# Mutating a helical minibinder against GreA

The starting design was a 67-residue minibinder that lay with its second helix against transcription elongation factor GreA from Pseudomonas putida.

Target sequence: MSITKYPMTVQGARALEEEHLFLSKTERPRLSQAIGEARELGDLKENAEYHAAREEQGMVEARIRDIEGRLQNSVVIDVTTIPHTGKVIFGTTVVLANTETDEEVTYQIVGEDEADVKQGKLSSGAPIARAIIGKEEGDTVVVKTPSGTVEYEIVEVKHI

Starting design: GEESFEERVRRVFAEANESGNIQIAYVELWIMMVEYEEENGMDEEEAEEFFEETEELVEEIERELEQ

Folding the sequences together gives this model.
Amino acid sequence: MSITKYPMTVQGARALEEEHLFLSKTERPRLSQAIGEARELGDLKENAEYHAAREEQGMVEARIRDIEGRLQNSVVIDVTTIPHTGKVIFGTTVVLANTETDEEVTYQIVGEDEADVKQGKLSSGAPIARAIIGKEEGDTVVVKTPSGTVEYEIVEVKHI
Amino acid sequence: GEESFEERVRRVFAEANESGNIQIAYVELWIMMVEYEEENGMDEEEAEEFFEETEELVEEIERELEQ
Repeated sequence: MSITKYPMTVQGARALEEEHLFLSKTERPRLSQAIGEARELGDLKENAEYHAAREEQGMVEARIRDIEGRLQNSVVIDVTTIPHTGKVIFGTTVVLANTETDEEVTYQIVGEDEADVKQGKLSSGAPIARAIIGKEEGDTVVVKTPSGTVEYEIVEVKHI
Repeated sequence: GEESFEERVRRVFAEANESGNIQIAYVELWIMMVEYEEENGMDEEEAEEFFEETEELVEEIERELEQ
């Protein structure tokens, strides 16, 4: 799904900025030095250390460009500035209860780049997120999975 | 009357712009796109075309708001 601007959480934007700072201030200078030292060994064509450092440098520079592009093409969403109506929107943290088992799960709806289900960060494109987006506290949704259908109640929507 | 999808997107962006918080428009747009896709039973190809058309619409709106 490609929109002119990608939604991103405040935490997601900060994480990318921190990675960018690390890559630009620590890794880039480290690799420049490693490449310079490897060049002093001569025969750059057959120098395994030189070629490894150049390969890593390429990956670091590519990641820097990727991060810069993502930050430039994103809309940072701060749900704490958006009025709380009980509606599930991007960036909100949602408590879901399985209606059959009463087990609860908590997810924050985040951008694809920030997704980490083990940490409770659910991609906005995931089936659960698509089923609950735009719904309100108290609504029941049905989510189809490969293993069957699960019904959830939206217990609470938090702007945190 | 009945508001088309494009008319609704334009209204939502205009209201968010007037409020001073354009983030609201992008949040509402995402909801509207998911709902519209589901209401119309779009297959994958139809959904991809719909999203591309919506992206073009949003780019047009963004240019208008910058003027």

Near the beginning of helix 2, binder Q23 hydrogen-bonded to the backbone of target V76 and D78. Binder I24, Y26 and V27 covered a hydrophobic patch made of target V75, I77, I82 and I89. Farther along, binder W30 rested on target M1 and S124, while binder I31 and V34 met target R130, I133 and G134. Salt bridges joined binder E28 to target K87 and binder E37 to target R130, and helix 3 touched the target's N-terminal segment.

All structures and binding outcomes described here were computed, and none was measured. Each trial mutated the running best, which at first was the starting design.

## The hydrophobic patch and the target's N-terminus

In trial 1, the I24L variant, set against the running best, was predicted to be an equivalent binder. Leucine at this helix 2 position leaned on target I82 as isoleucine had, suggesting that the contact accepted either aliphatic shape. I24 was retained.

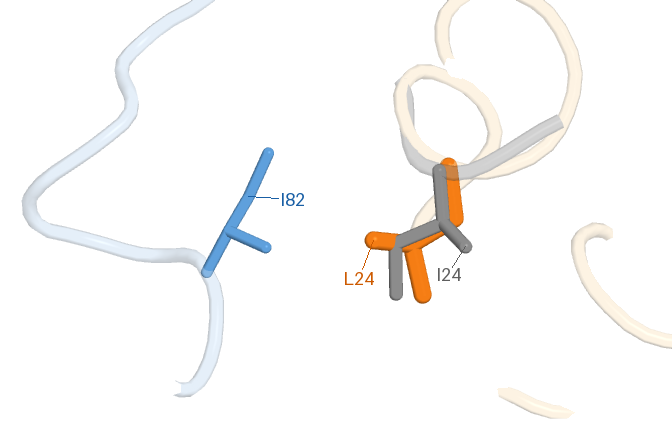
I24L beside target I82, with the old side chain in gray, the new one in orange and the target in blue. Only one of the repeated predictions is pictured each time, with dashes for its possible hydrogen bonds; the discussion ignores those that don't recur across predictions.

In trial 2, modelled binding by the M33F variant resembled that of the running best. The helix 2 methionine had touched target I3, whereas phenylalanine found no lasting partner. That contact was probably dispensable, or was offset when binder F51 reached target I3 and Y6. The mutation was not kept.

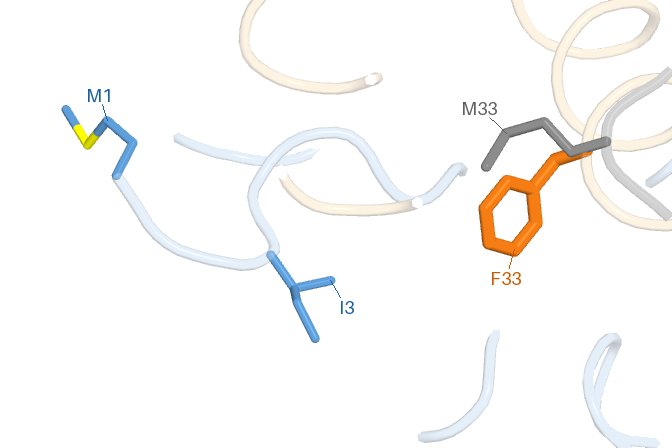
M33F with target M1 and I3.

In trial 3, W30V with E62Q was predicted to be highly detrimental to binding relative to the running best. Binder W30 had lain against target M1 and S124, while E62 on helix 3 only grazed target K5. The variant could not be placed reliably on the target and was discarded. Shrinking tryptophan to valine may have left a gap in the middle of the interface, but neither mutation was tested alone.

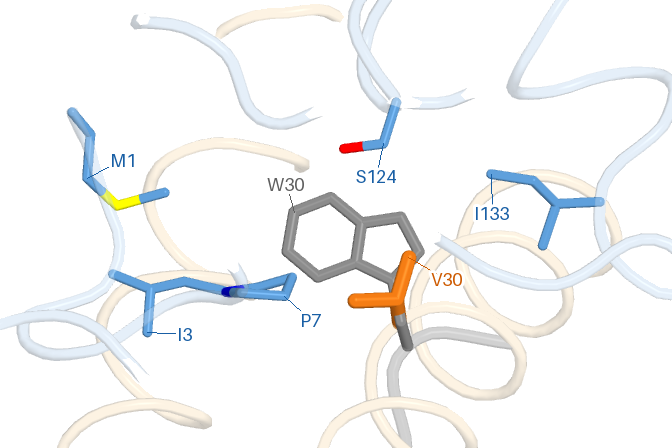
W30V among target M1, I3, P7, S124 and I133.

In trial 4, the F51Y variant was computed to be about as good a binder as the running best. With its added hydroxyl, this helix 3 ring lost contact with target M1 and merely brushed target R130. New hydrogen bonds from binder E55 and E59 to the target's N-terminal segment brought no net gain, and F51 stayed.

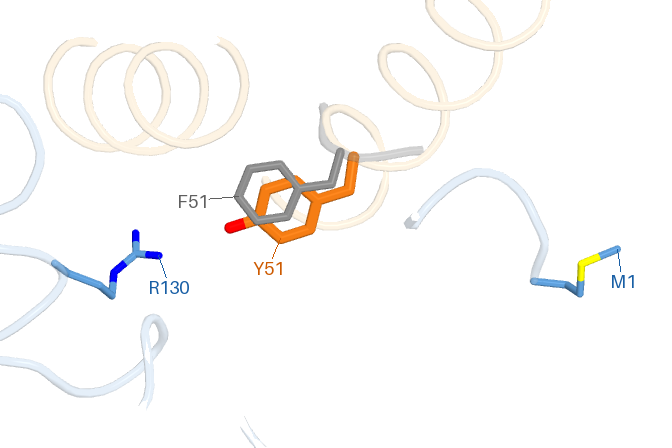
F51Y with target M1 and R130.

In trial 5, predicted binding by the variant carrying Y26F and V34T trailed that of the running best by a wide margin. On helix 2, phenylalanine kept the tyrosine's contact with target V75. Threonine still met target R130 but lost the valine's contact with target I133. The binder also shifted, its W30 leaving target S124 for V75 and I77. This rearrangement may explain the loss, and the pair was set aside.

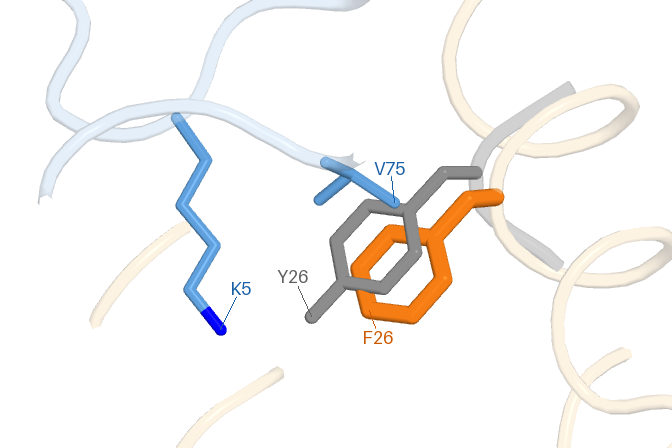
Y26F beside target K5 and V75.

In trial 6, V27I was predicted to be detrimental to binding relative to the running best. Isoleucine reached the same target residues as valine, I77, I82 and I89, but the binder moved and its Q23 came away from target I77. The patch probably had little room for an extra carbon, however suitable its chemistry. V27 was retained.

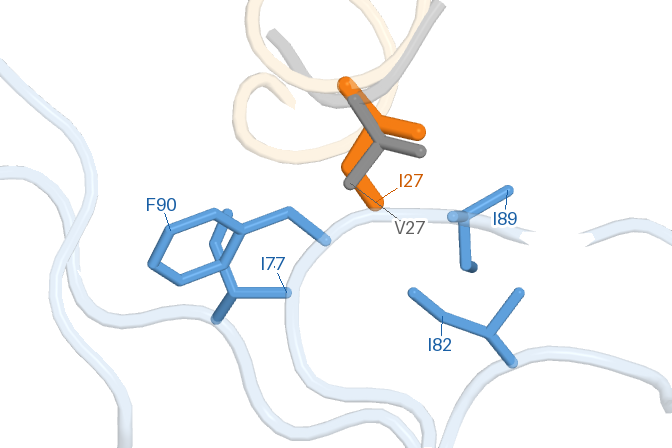
V27I among target I77, I82, I89 and F90.

## Helix 3 and the middle of helix 2

In trial 7, the E55G variant, set against the running best, was predicted to be a stronger binder. The helix 3 glutamate had rested on target I3, whereas glycine hydrogen-bonded through its backbone to target T4. Glycine usually costs a helix some stability, but removing the side chain may have let the target's N-terminal segment approach more comfortably. This variant became the running best.

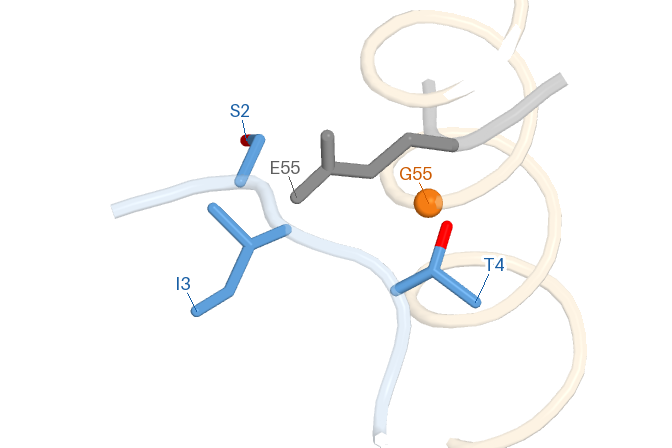
E55G with target S2, I3 and T4.

In trial 8, modelled binding by the variant combining W30L, A47V and F51Y slightly surpassed that of the running best. Leucine exchanged the tryptophan's contact with target S124 for target F90 and I133, hydrophobic partners well suited to an aliphatic side chain. Binder F51 had only skimmed target T4, but tyrosine lay against target R130 and hydrogen-bonded to it. Position 47 on helix 3 had no consistent contact before or after. The small gain could not be assigned to any one mutation, and all three were carried forward.

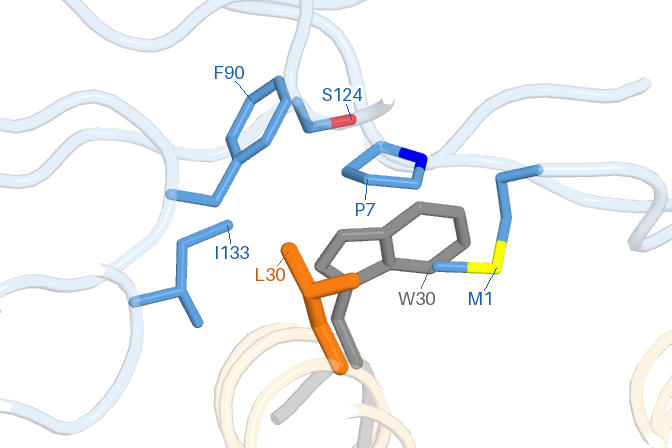
W30L among target M1, P7, F90, S124 and I133.

## Helix 2 from target V75 to R130

In trial 9, E18A, Q23P and Y26F together were predicted to be neutral for binding. Binder Q23 had hydrogen-bonded to target T81 and the backbone of target D78. Proline, which cannot donate such bonds, sat against target V75 instead. The ring at binder position 26 stayed on target K5 and V75, and position 18 on helix 1 remained without a stable partner. The binder shifted and picked up contacts elsewhere, which perhaps compensated. The running best was unchanged.

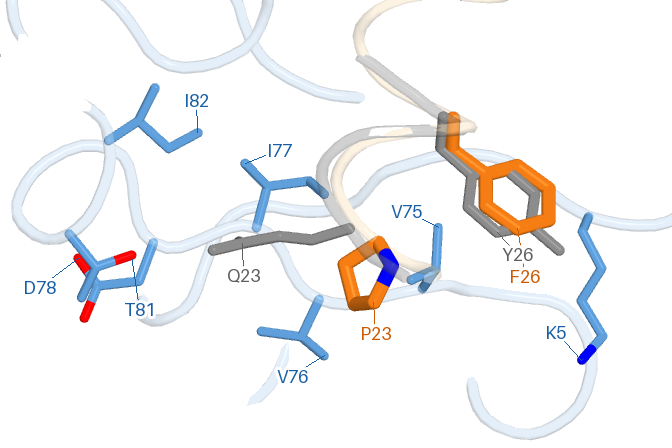
Q23P and Y26F with target K5, V75, D78, T81 and I82.

In trial 10, the variant with Q23L, M33V and V34Y was computed to be a binder equivalent to the running best. Leucine traded the glutamine's hydrogen bonds for hydrophobic contact with target I77. Tyrosine kept the valine's partners, target R130 and I133, and added a hydrogen bond to the backbone of target S124. Binder position 33 made no lasting contact either way. Gains and losses may have cancelled as the binder shifted, and none of the mutations was kept.

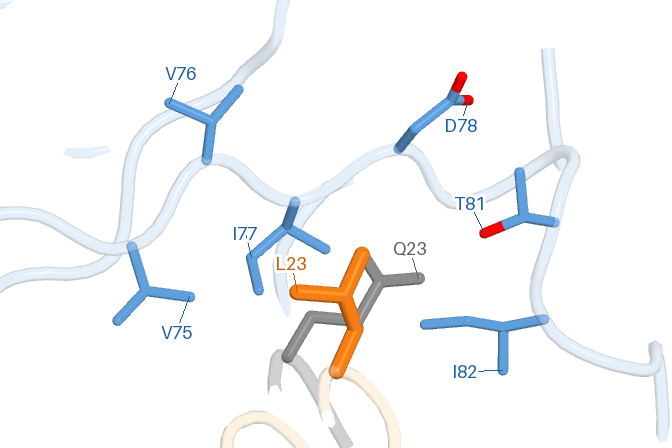
Q23L near target I77, D78, T81 and I82.

In trial 11, predicted binding by the variant carrying Y26F and V34T surpassed that of the running best. Phenylalanine preserved the contacts with target K5 and V75. Threonine, shaped like valine but bearing a hydroxyl, stayed against target R130 and I133 and hydrogen-bonded to the I133 backbone. Binder E37 and V47 also closed in on target R130, and binder E44 formed a salt bridge with it. Both mutations were carried forward.

The same pair had fared far worse in trial 5, before E55G, W30L, A47V and F51Y were present. Those changes plausibly let threonine settle against target I133, a reminder that the value of a mutation depends on its surroundings.

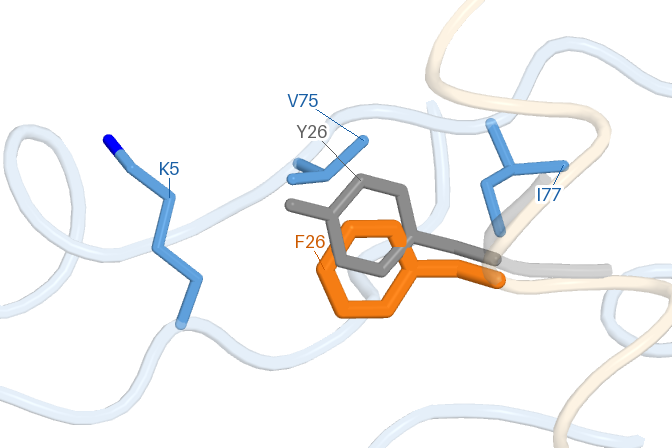
Y26F with target K5, V75 and I77.

## The binder's surface and the helix 2 contact face

In trial 12, E56R was predicted to be neutral for binding relative to the running best. Neither side chain at this helix 3 position engaged the target consistently, which probably explains why reversing the charge mattered little. Nearby binder residues gained contacts with target T4 to no clear benefit, and E56 stayed.

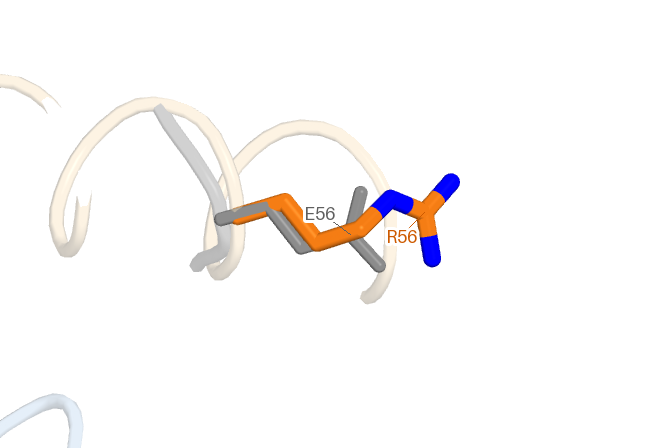
E56R, with no target residue close enough to be drawn.

In trial 13, the variant with F26V, I31H and E59V, set against the running best, was modelled as an equivalent binder. Valine at position 26 left target K5 but held target V75 and added P7 and I77, so an aromatic ring did not appear essential. Histidine rested on target G134 as isoleucine had, and valine at position 59 firmed up a marginal contact with target T4. The set was not adopted.

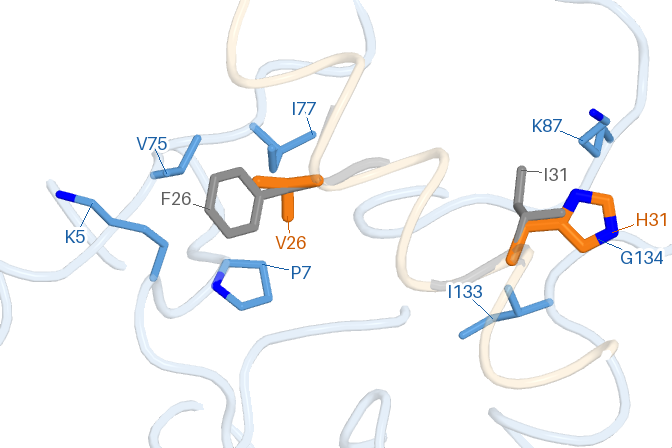
F26V and I31H with target K5, P7, V75, I77 and G134.

In trial 14, computed binding by the variant with I22M and T34I resembled that of the running best. Methionine lost a faint contact with target V75. Isoleucine at position 34 still met target R130 and I133 but could not form the threonine's hydrogen bond. That bond was therefore probably not essential, or was offset by other contacts, such as a salt bridge from binder E28 to target K87. The running best stood.

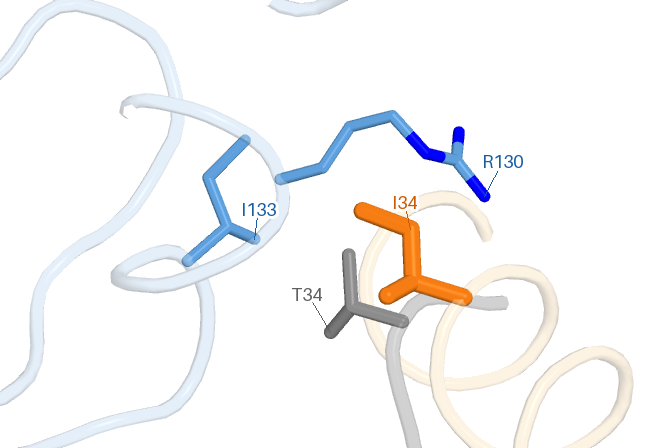
T34I beside target R130 and I133.

In trial 15, F26Y, T34V and G55E together were predicted to be detrimental to binding. Each restored a starting residue. Tyrosine kept target K5 and V75, but valine lost hold of target I133, and binder E37, E44 and V47 lost the contacts with target R130 gained in trial 11. Glutamate at position 55 touched and hydrogen-bonded to target T4, where glycine by then had no steady contact. The losses around target R130 may have outweighed this, although the mutations were not separated. The variant was dropped.

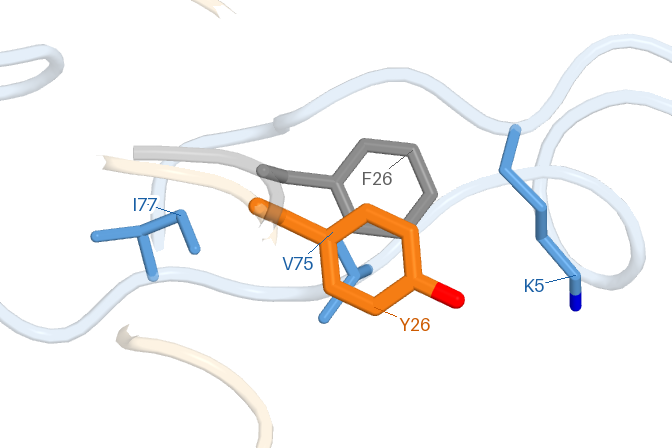
F26Y with target K5, V75 and I77.

In trial 16, the variant with V27W and E37N was predicted to be a far weaker binder than the running best. Binder V27 had nestled against target I77 and I89, and binder E37 had formed a salt bridge with target R130. No dependable bound arrangement emerged, so the new contacts were unknown. Crowding by tryptophan would fit the V27I result, and asparagine lacks the charge to pair with arginine, so either could have contributed. Neither was kept.

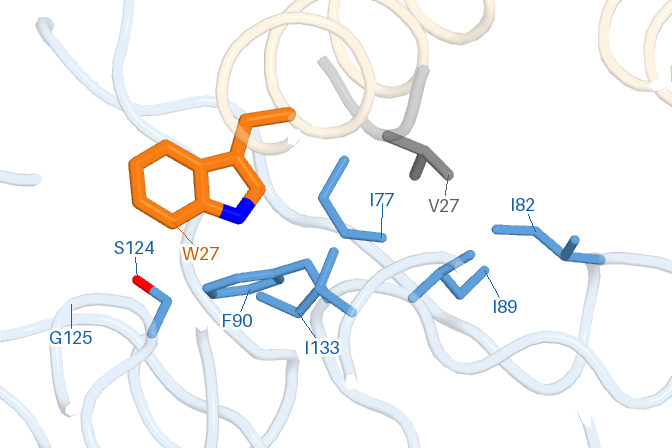
V27W among target I77, I82, I89, F90 and I133.

In trial 17, modelled binding by the variant with I31Y, E37W and E59I fell far behind that of the running best. Binder I31 had lain on target G134, binder E37 had paired with target R130, and binder E59 had scarcely reached target T4. This variant also lacked a reliable placement. Bulky rings on the contact face and loss of the acidic side chain were plausible but unproven causes, and the set was discarded.

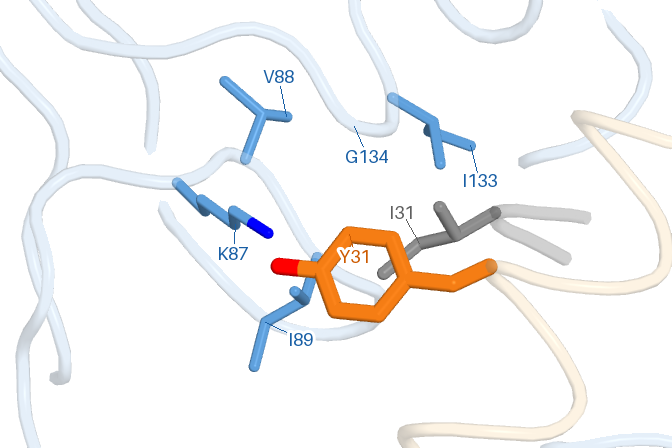
I31Y near target K87, V88, I89, I133 and G134.

## The interface as a whole

The best design overall came from trial 11 and carried Y26F, W30L, V34T, A47V, F51Y and E55G. It was predicted to bind far better than the starting design, with a confidently modelled interface.

Final design: GEESFEERVRRVFAEANESGNIQIAFVELLIMMTEYEEENGMDEEEVEEFYEETGELVEEIERELEQ

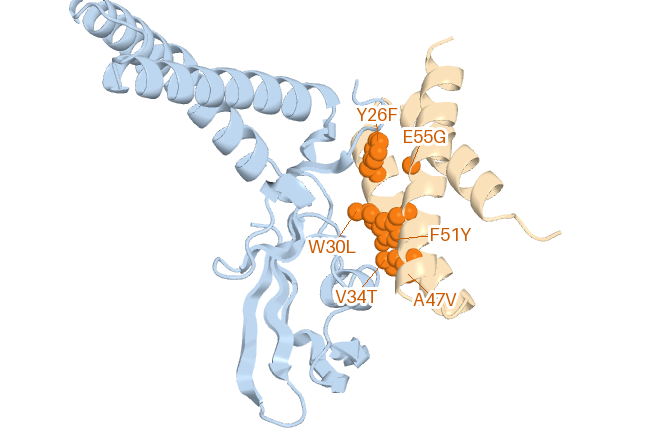
The final complex, with the target in pale blue, the binder in pale orange and side chains that differ from the start as orange spheres.

The predictions favored a helix presenting hydrophobic side chains of matched size: binder I24 on target I82, F26 on target K5 and V75, V27 on target I77 and I89, L30 on target F90, and I31 on target G134. Binder positions 24 and 26 accepted other hydrophobic shapes, whereas position 27 did best with compact valine. Binder Q23 hydrogen-bonded to target D78 and T81, though it could be replaced alongside other mutations.

Around target R130, the favored arrangement combined acidic binder residues E37 and E44 with packing from T34, V47 and Y51. Nearby, the threonine hydrogen-bonded to the backbone of target I133, and binder E38 paired with target K135. Facing the target's N-terminal segment, glycine was favored over glutamate at binder position 55, the only gain traced to a single mutation.

The predictions disfavored enlarging binder position 27. They also went against combinations that cut position 30 down to valine, or that removed the charge at position 37 while adding large aromatic rings to the contact face.